The target is a bacterial NIF system FeS cluster assembly protein containing a NifU C-terminal domain.

Target sequence: MSTDDGGFGRRMARVETLIAEAERFADPAARAVTQDLIAALLELHAAGLSRALDVLKEAGPPGRAAIDAYTNDGLVASLLLLHGLHPVDFETRVRRALESVRPALASHGGGVELLGTDDGVIRLRLQGNCNGCPSSGATLRGLVETALDDAAPDRAGLEVDAPDQPQAAPSRLFSLPMVGEVVVGASG

Starting minibinder sequence: SRRRRRRRFFRLRIRVYGVRARKLIKELRASGGDDGESRRKKRRLRRLVLQARSLLESLADDDDDPETFREEAALYRYFARAYARLVA

Here is the predicted structure of the unmutated complex.
């Protein structure tokens, strides 16, 4: 992934701040209109970007080359990811990310196996006990998680099997309920 | 730094998921139907909630101050609750 995001970070920080400020409006009508406006703008730009990609896809090899160039441009790639329009499919992005970290995993005596990506949930198994270094489990997880954060920020979940290690509880920073198990007030 | 820029990107994504989720919640409440369109919107809403949760879990590292992502956690809890009510 390119380290130069083409100014995306600065523009993104401003947009994030403004959305957060609008969420704090005391007036419910102002919150609703502002959120409707943001949603409408997101949908408009996503439709335009999707149509632009369609034009390139129909242009044959030169169009495919241009799409590849977009995925190598930090600003364009970040924008495509934000809209869910990245031309490389989810599973391929995950597989490429895992391949990119295999040398680092191997240097710690470990490996990784992708078990599936159904419904946007990345399921994988860390392989480290076969090479005799169980204390490296947290390091192996960190390497994989960092690569997946970069390549697949659009994931719906990450499930990591590691031998003889219990699944880590979510960070103490957040006590997040499972989807469909909301305990506040009334639970279904 | 690269870590700080990634955190800003994730925060924006969570808020964009929130904007999209609120729109779907509004549409689902207004329609009241149980047709194919409503089922599709519920699946999209569930996906957005799960995506926001996954990003928030990635933001919440071992050494972070509990206040760092307080607003993002509150946003997630609101959407998870709203989703649960719509499917109950």
């Amino acid at each position: 992934m390119s380290t130069d995001d083409g100014g995306f970070g600065r523009r993104m920080a401003r947009v994030e701040t403004l959305i957060a400020e609008a969420e704090r409006f005391a007036d419910p009508a102002a919150r609703a209109v502002t959120q409707d406006l943001i949603a409408a703008l997101l949908e408009l730009h996503a439709a335009g970007l999707s149509r632009a990609l369609d034009v390139l896809k129909e242009a044959g090899p030169p169009g495919r080359a241009a799409i590849d160039a977009y995925t190598n441009d930090g600003l364009v790639a970040s924008l495509l990811l934000l809209h869910g329009l990245h031309p490389v499919d989810f599973e391929t992005r995950v597989r490429r990310a895992l391949e990119s970290v295999r040398p680092a995993l191997a240097s710690h005596g470990g490996g990784v196996e992708l078990l599936g990506t159904d419904d946007g949930v990345i399921r994988l198994r860390l392989q480290g006990n076969c090479n005799g270094c169980p204390s490296s489990g947290a390091t192996l997880r960190g390497l994989v998680e960092t690569a997946l954060d970069d390549a697949a920020p659009d994931r719906a979940g990450l499930e990591v099997d590691a031998p003889d290690q219990p699944q880590a509880a979510p960070s103490r920073l957040f006590s997040l309920p499972m989807v469909g198990e909301v305990v506040v007030g009334a639970s279904g | 730094s690269r870590r700080r820029r990634r955190r800003r990107f994730f925060r924006l994504r969570i808020r964009v998921y929130g904007v999209r989720a609120r729109k779907l919640i509004k549409e689902l409440r207004a329609s009241g139907g149980d047709d194919g369109e409503s089922r599709r919107k519920k699946r999209r809403l569930r996906r957005l909630v799960l995506q926001a949760r996954s990003l928030l879990e990635s933001l919440a590292d071992d050494d972070d101050d509990p206040e760092t992502f307080r607003e993002e956690a509150a946003l997630y809890r609101y959407f998870a609750r709203a989703y649960a009510r719509l499917v109950a």

All structures and binding effects here are computed, and however plausible, none has been measured.

## Variant 1

What happens when the starting binder, the first incumbent, takes F to V at position 10, L to Y at 50 and D to P at 65?

Result: Computed binding goes down sharply. No reliable pose emerges, so the new contacts are unknown. Originally F10 rests against target D149, L50 against target A156 and V179, and loop residue D65 grazes target L173. A bulky tyrosine may fit poorly between small nonpolar side chains, but the three effects cannot be separated.

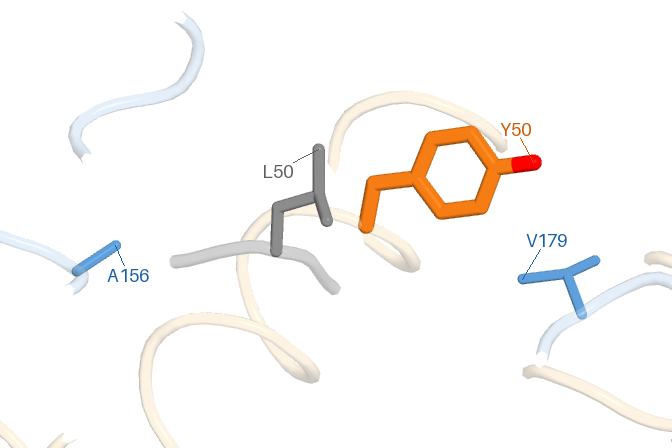
L to Y at position 50 near target A156 and V179, with the old side chain gray, the new one orange and target residues blue. Each close-up shows one of several predicted models, with close polar atoms joined by dashes; the text goes by what most predictions agree on, which may be fewer bonds.

## Variant 2

How does the binder fare with Y to H at position 17, A to P at 73 and Y to F at 76?

Result: Computed binding falls steeply, leaving no dependable pose. In the incumbent's third helix, A73 contacts target F174, while Y76 lies against target L176 and P177 and hydrogen-bonds to the latter's backbone. Y17 only brushes the target. Proline tends to break helices and phenylalanine lacks tyrosine's hydroxyl, so either could contribute.

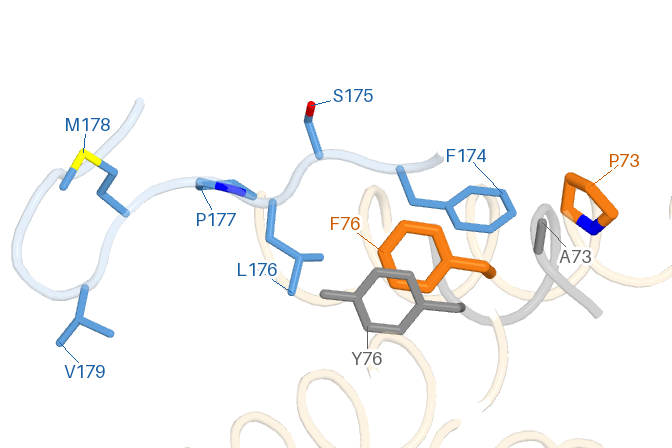
Y to F at position 76 and A to P at 73, with target residues F174 through V179.

## Variant 3

What follows from K to E at position 26 together with L to F at 55?

Result: Computed binding goes far down, and the binder cannot be placed reliably. The incumbent's K26 forms a salt bridge with target D36, and its L55 sits against target P153. Glutamate could repel the aspartate, and a rigid ring could crowd the proline, though neither is tested alone.

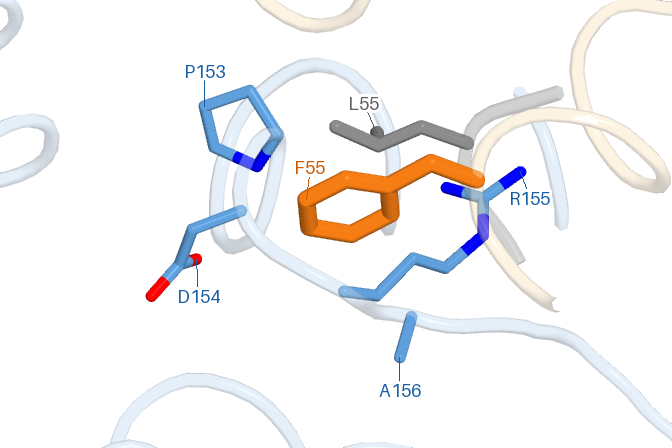
L to F at position 55, with target P153, D154, R155 and A156.

## Variant 4

What about L to M at position 55, paired with R to D at 70?

Result: There is a large drop in computed binding, with no trustworthy pose. Binder R70 has no lasting target contact, whereas L55 meets target P153. Both replacements of L55 accompany losses, hinting that leucine's branched shape suits this spot, but each comes with a charge reversal that might be responsible.

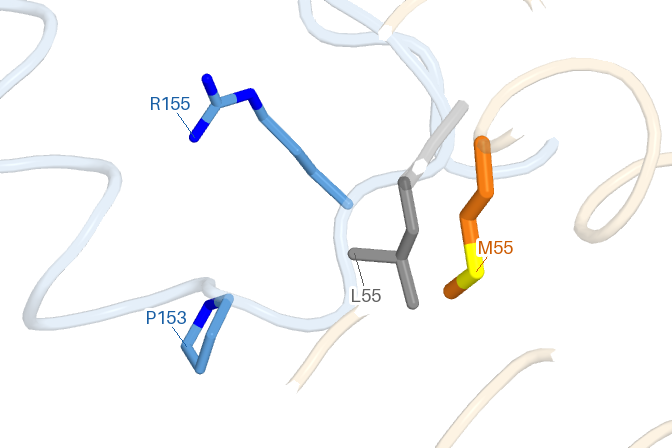
L to M at position 55, beside target P153 and R155.

## Variant 5

What does S to T at position 54 do on its own?

Result: Computed binding goes down heavily, and no convincing pose remains. S54, in the binder's second helix, hydrogen-bonds to target R155. Threonine keeps a hydroxyl but adds a methyl group, which may crowd the site or turn the hydroxyl away. Even a conservative mutation can be costly.

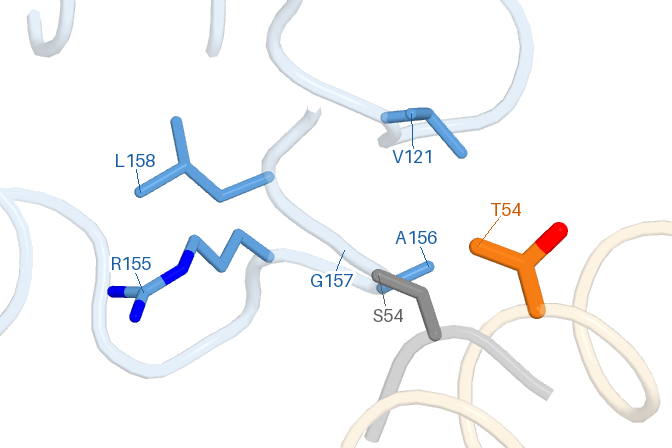
S to T at position 54, with target R155, A156 and G157.

## Variant 6

How do R to E at position 6, L to Q at 12 and D to N at 64 affect the design?

Result: They send computed binding far down, with the pose unresolved. The incumbent's R6 forms salt bridges with target D149 and D150, L12 nestles against target M12, V15 and E16, and D64 hardly reaches the target. An acid facing acids and an amide on a largely nonpolar patch are both plausible causes.

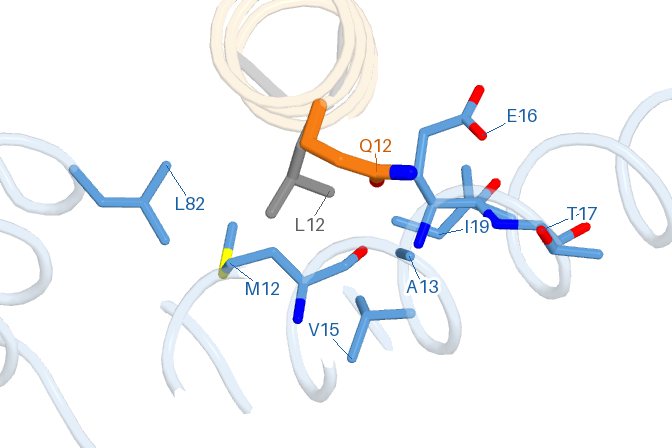
L to Q at position 12, overlaid on the earlier pose, with target M12, V15, E16 and L82.

## Variant 7

What comes of R to Y at positions 20 and 47, plus D to N at 61?

Result: Computed binding drops a long way, and no credible pose is found. Binder R20 donates a hydrogen bond to the backbone of target L82, while R47 and D61 only skim the target. Tyrosine may be unable to reproduce that bond, though the loss belongs to all three mutations together.

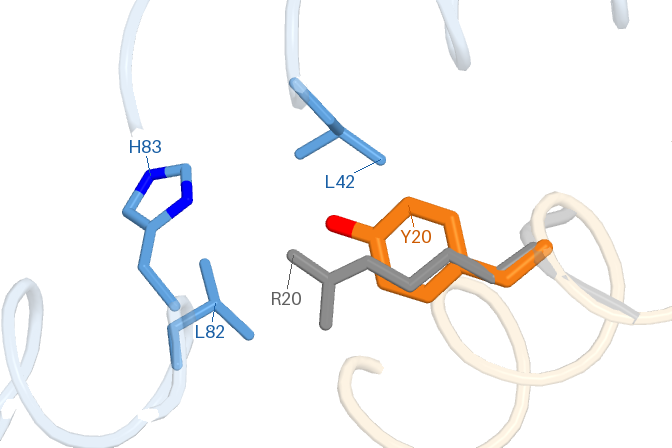
R to Y at position 20, overlaid on the earlier pose, with target L42, L82 and H83.

## Variant 8

Does F to Y at position 10 change anything?

Result: Computed binding holds about level, and the starting design remains the incumbent. Like phenylalanine, tyrosine lies against target D149. It also touches target P153 and hydrogen-bonds to D149's side chain and backbone, while binder V49 loses target V179. The new bonds may simply replace bonds to water.

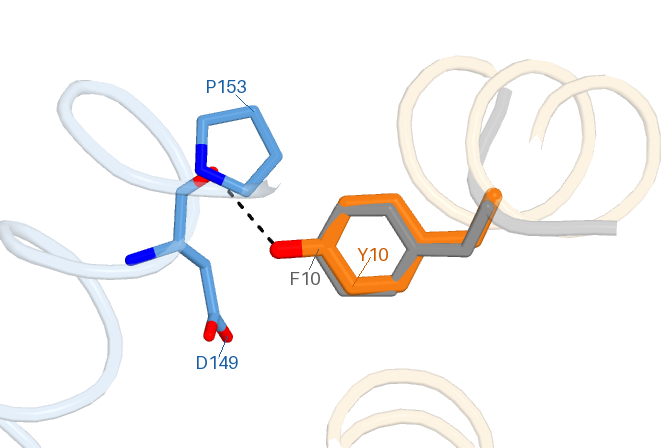
F to Y at position 10, beside target D149 and P153.

## Variant 9

What is the effect of D to R at position 61?

Result: Computed binding goes up, and this variant becomes the incumbent. At the end of the binder's second helix, aspartate only grazes target S171, whereas arginine reaches target E145 and forms a salt bridge. A long, positive side chain appears to suit this acidic stretch. Binder R22 also gains a salt bridge with target D36, and binder F9 exchanges target F8 for P153.

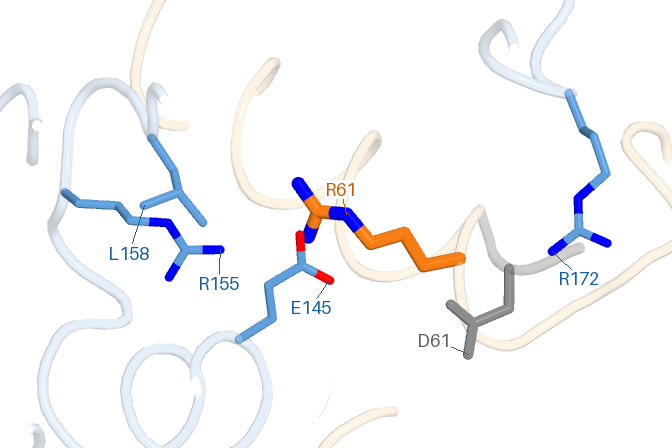
D to R at position 61, with target E145, R155, L158 and R172.

## Variant 10

Where do R to M at position 5 and R to L at 53 take the design?

Result: Up goes computed binding, and both mutations join the incumbent. Binder R5 scarcely meets the target, but methionine settles against target D5, G9, M12 and L75. Leucine at 53 gives up arginine's hydrogen bonds to the backbone of target L176 and P177 and lies against target F174 instead. Added nonpolar contact may explain the gain, but the pose also shifts, and neither mutation can be credited alone.

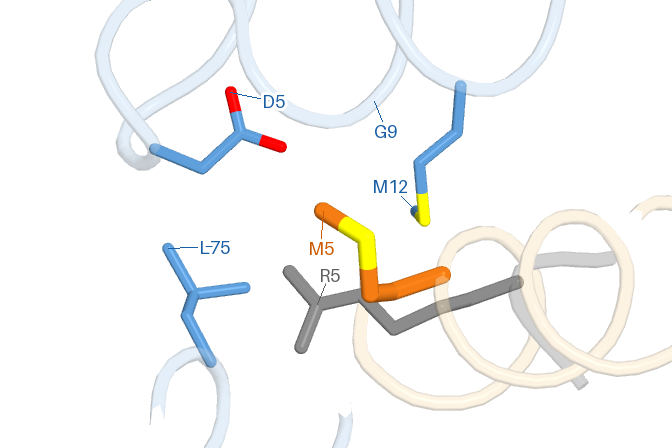
R to M at position 5, with target D5, G9, M12 and L75.

## Variant 11

How does the incumbent respond to E to Q at position 71?

Result: Computed binding goes down severely, without a reliable pose. E71, in the binder's third helix, forms a salt bridge with target R24, which neutral glutamine cannot do. With no new contacts to inspect, however, the loss cannot be pinned on that bridge.

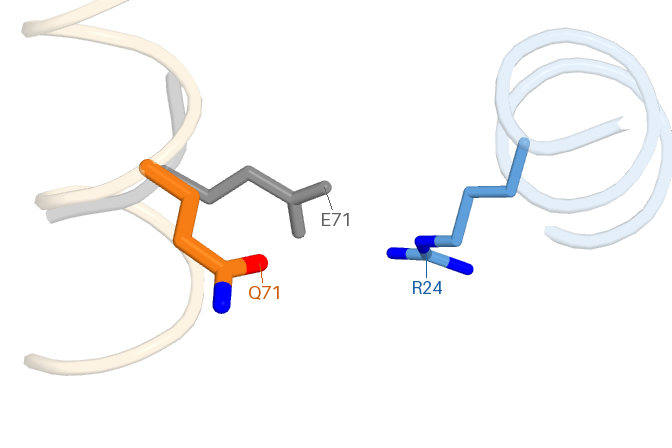
E to Q at position 71, overlaid on the earlier pose, beside target R24.

## Variant 12

What does F to H at position 10 bring?

Result: Computed binding barely moves, so the incumbent stays. Phenylalanine now touches target D149 and P153. Histidine keeps D149 and hydrogen-bonds to its backbone, but lets go of P153. As with tyrosine, the position seems to accept another aromatic ring without rewarding added polarity.

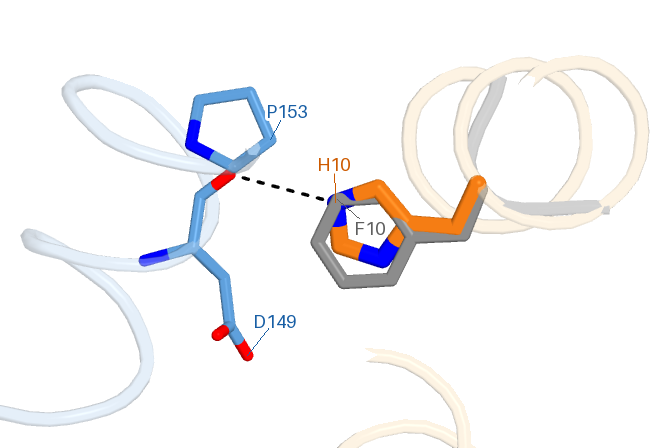
F to H at position 10, beside target D149 and P153.

## Variant 13

How does Q to W at position 51 turn out?

Result: Computed binding goes down markedly. Glutamine contacts target D154 and A156 and hydrogen-bonds to D154's backbone. Tryptophan retains such a bond and trades A156 for target F90, D119 and G120. The pose shifts, though: binder M5 loses target M12 and L75, and binder R6 switches from target D150 to D149, approaching the like-charged target R155. The large ring probably gains its local contacts by displacing the rest of the binder.

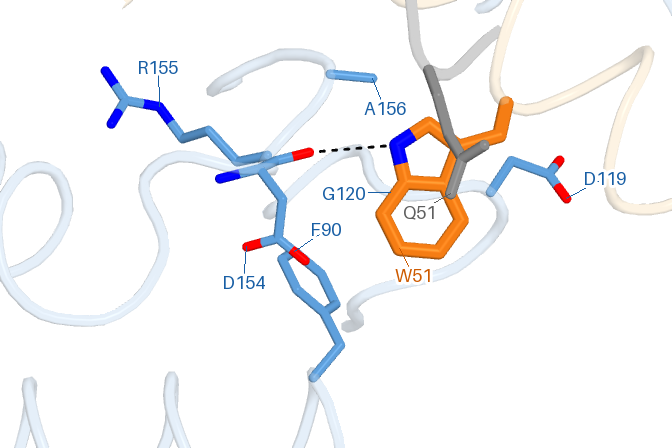
Q to W at position 51, with target F90, D119, G120, D154 and A156.

## Variant 14

What happens with R to V at position 61?

Result: The fall in computed binding is large. In the incumbent, R61 forms salt bridges with target E145 and D149, while valine makes no lasting contact. The pose moves, and binder Y83 loses target V179. Together with the earlier gain over aspartate, this suggests that position 61 needs reach and positive charge.

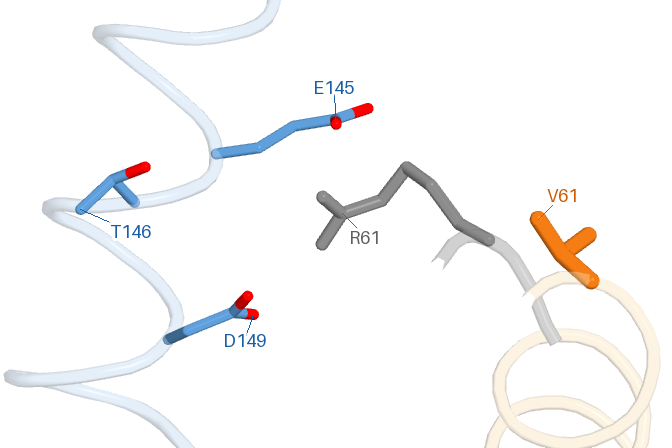
R to V at position 61, with target E145, T146 and D149.

## Variant 15

What do R to K at position 8, R to M at 13 and A to R at 73 do together?

Result: Computed binding goes up, and all three enter the incumbent. Position 8 keeps its contact with target G9, and 73 has no stable contact before or after. Binder R13 touches target L82, P153 and D154 and hydrogen-bonds to the backbone of target L81, whereas methionine keeps only P153. Binder F9 gains target P153, and binder L12 gains target L82. Removing a charge may let this nonpolar patch fit better, but no mutation is isolated.

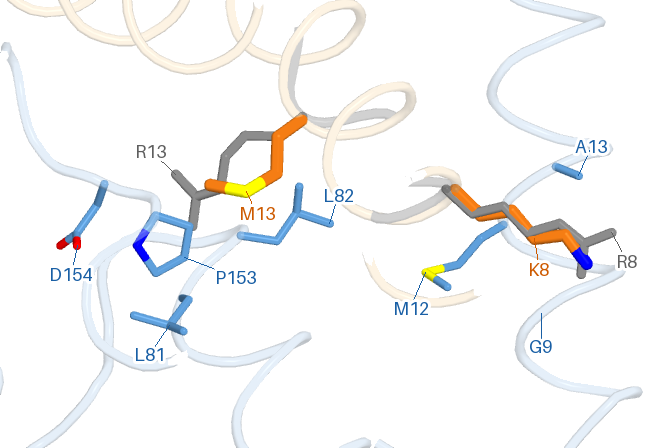
R to M at position 13 and R to K at 8, with target G9, L81, L82, P153 and D154.

## Variant 16

What does Y to H at position 17 do by itself?

Result: Computed binding is essentially unchanged, and the incumbent stands. Tyrosine lightly touches target P153 and D154, and histidine has no persistent contact. This peripheral position seems to matter little, which points toward positions 73 or 76 in variant 2, although the background now differs.

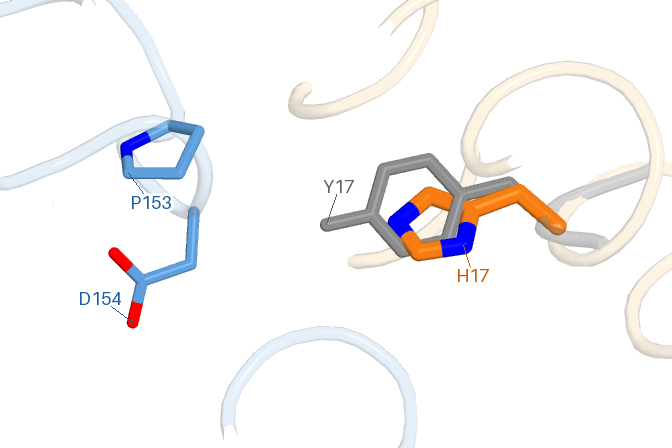
Y to H at position 17, near target P153 and D154.

## Variant 17

How does the design take F to N at position 9, R to Q at 39 and V to T at 87?

Result: Computed binding stays about the same, and nothing is adopted. Binder F9 lies against target M1, M12, S78 and P153, while asparagine only brushes M12 and S78. Position 39 keeps target V179, and 87 loses target P177. Binder M5 picks up target D5 and L75, perhaps compensating, but the contacts do not clearly explain why losing the ring costs so little.

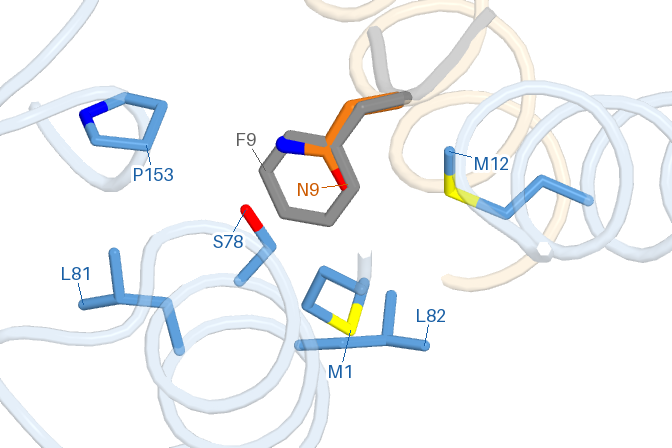
F to N at position 9, with target M1, M12, S78 and P153.

## Variant 18

What follows from R to E at position 43, E to R at 71 and V to L at 87?

Result: There is no real change in computed binding, so the incumbent is kept. Position 43 still touches target V179, and leucine at 87 adds V179 to valine's contact with target P177. Arginine at 71 replaces the salt bridge to target R24 with a like-charge encounter. The other mutations or the newer background may offset this, but the bridge is evidently dispensable here, leaving variant 11 unexplained.

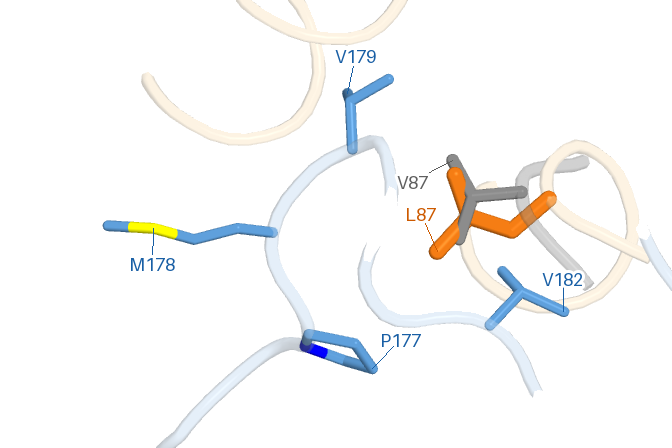
V to L at position 87, with target P177, M178, V179 and V182.

## What the target wants

The best design is variant 15, which carries M5, K8, M13, L53, R61 and R73. Its computed binding is far above that of the start, and its interface is predicted with confidence.

Final sequence: SRRRMRRKFFRLMIRVYGVRARKLIKELRASGGDDGESRRKKRRLRRLVLQALSLLESLARDDDDPETFREERALYRYFARAYARLVA

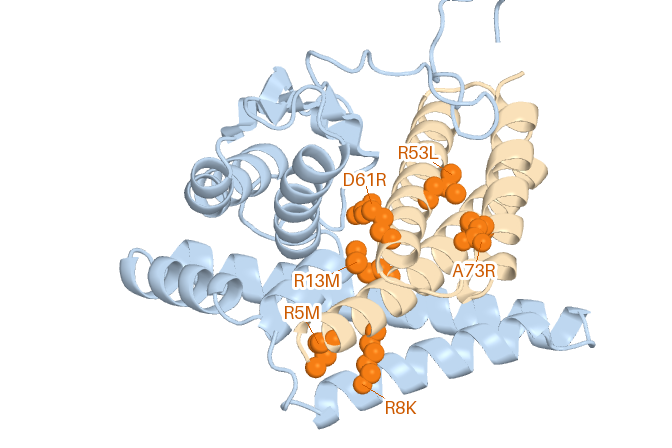
The final complex, with the target pale blue, the binder pale orange and side chains that differ from the start as orange spheres.

The predictions favor a first helix with nonpolar side chains at binder positions 5, 12, 13, 16 and 19, covering target M12, V15, I38, L42, L82 and P153. Around them, basic residues at binder positions 6, 11, 15, 23 and 26 meet target D150, E16, E23, E43 and D36. Many of these roles rest on modelled contacts or grouped mutations alone.

The firmest preferences lie in the second helix: arginine at 61 for target E145 and D149, a small serine at 54 for target R155, and glutamine at 51 for the backbone of target D154. Binder leucines 50, 53 and 55 supply nonpolar contact, and binder Y83 rests on target L176, P177 and V179.

The predictions argue against added bulk at binder positions 51 and 54, a short side chain at 61 and, for unclear reasons, glutamine at 71. More tentatively, they disfavor acids at 6 and 26, proline in the third helix and replacing L55. Position 10 accepts several aromatic rings and position 17 tolerates histidine, but extra contacts alone do not guarantee higher computed binding.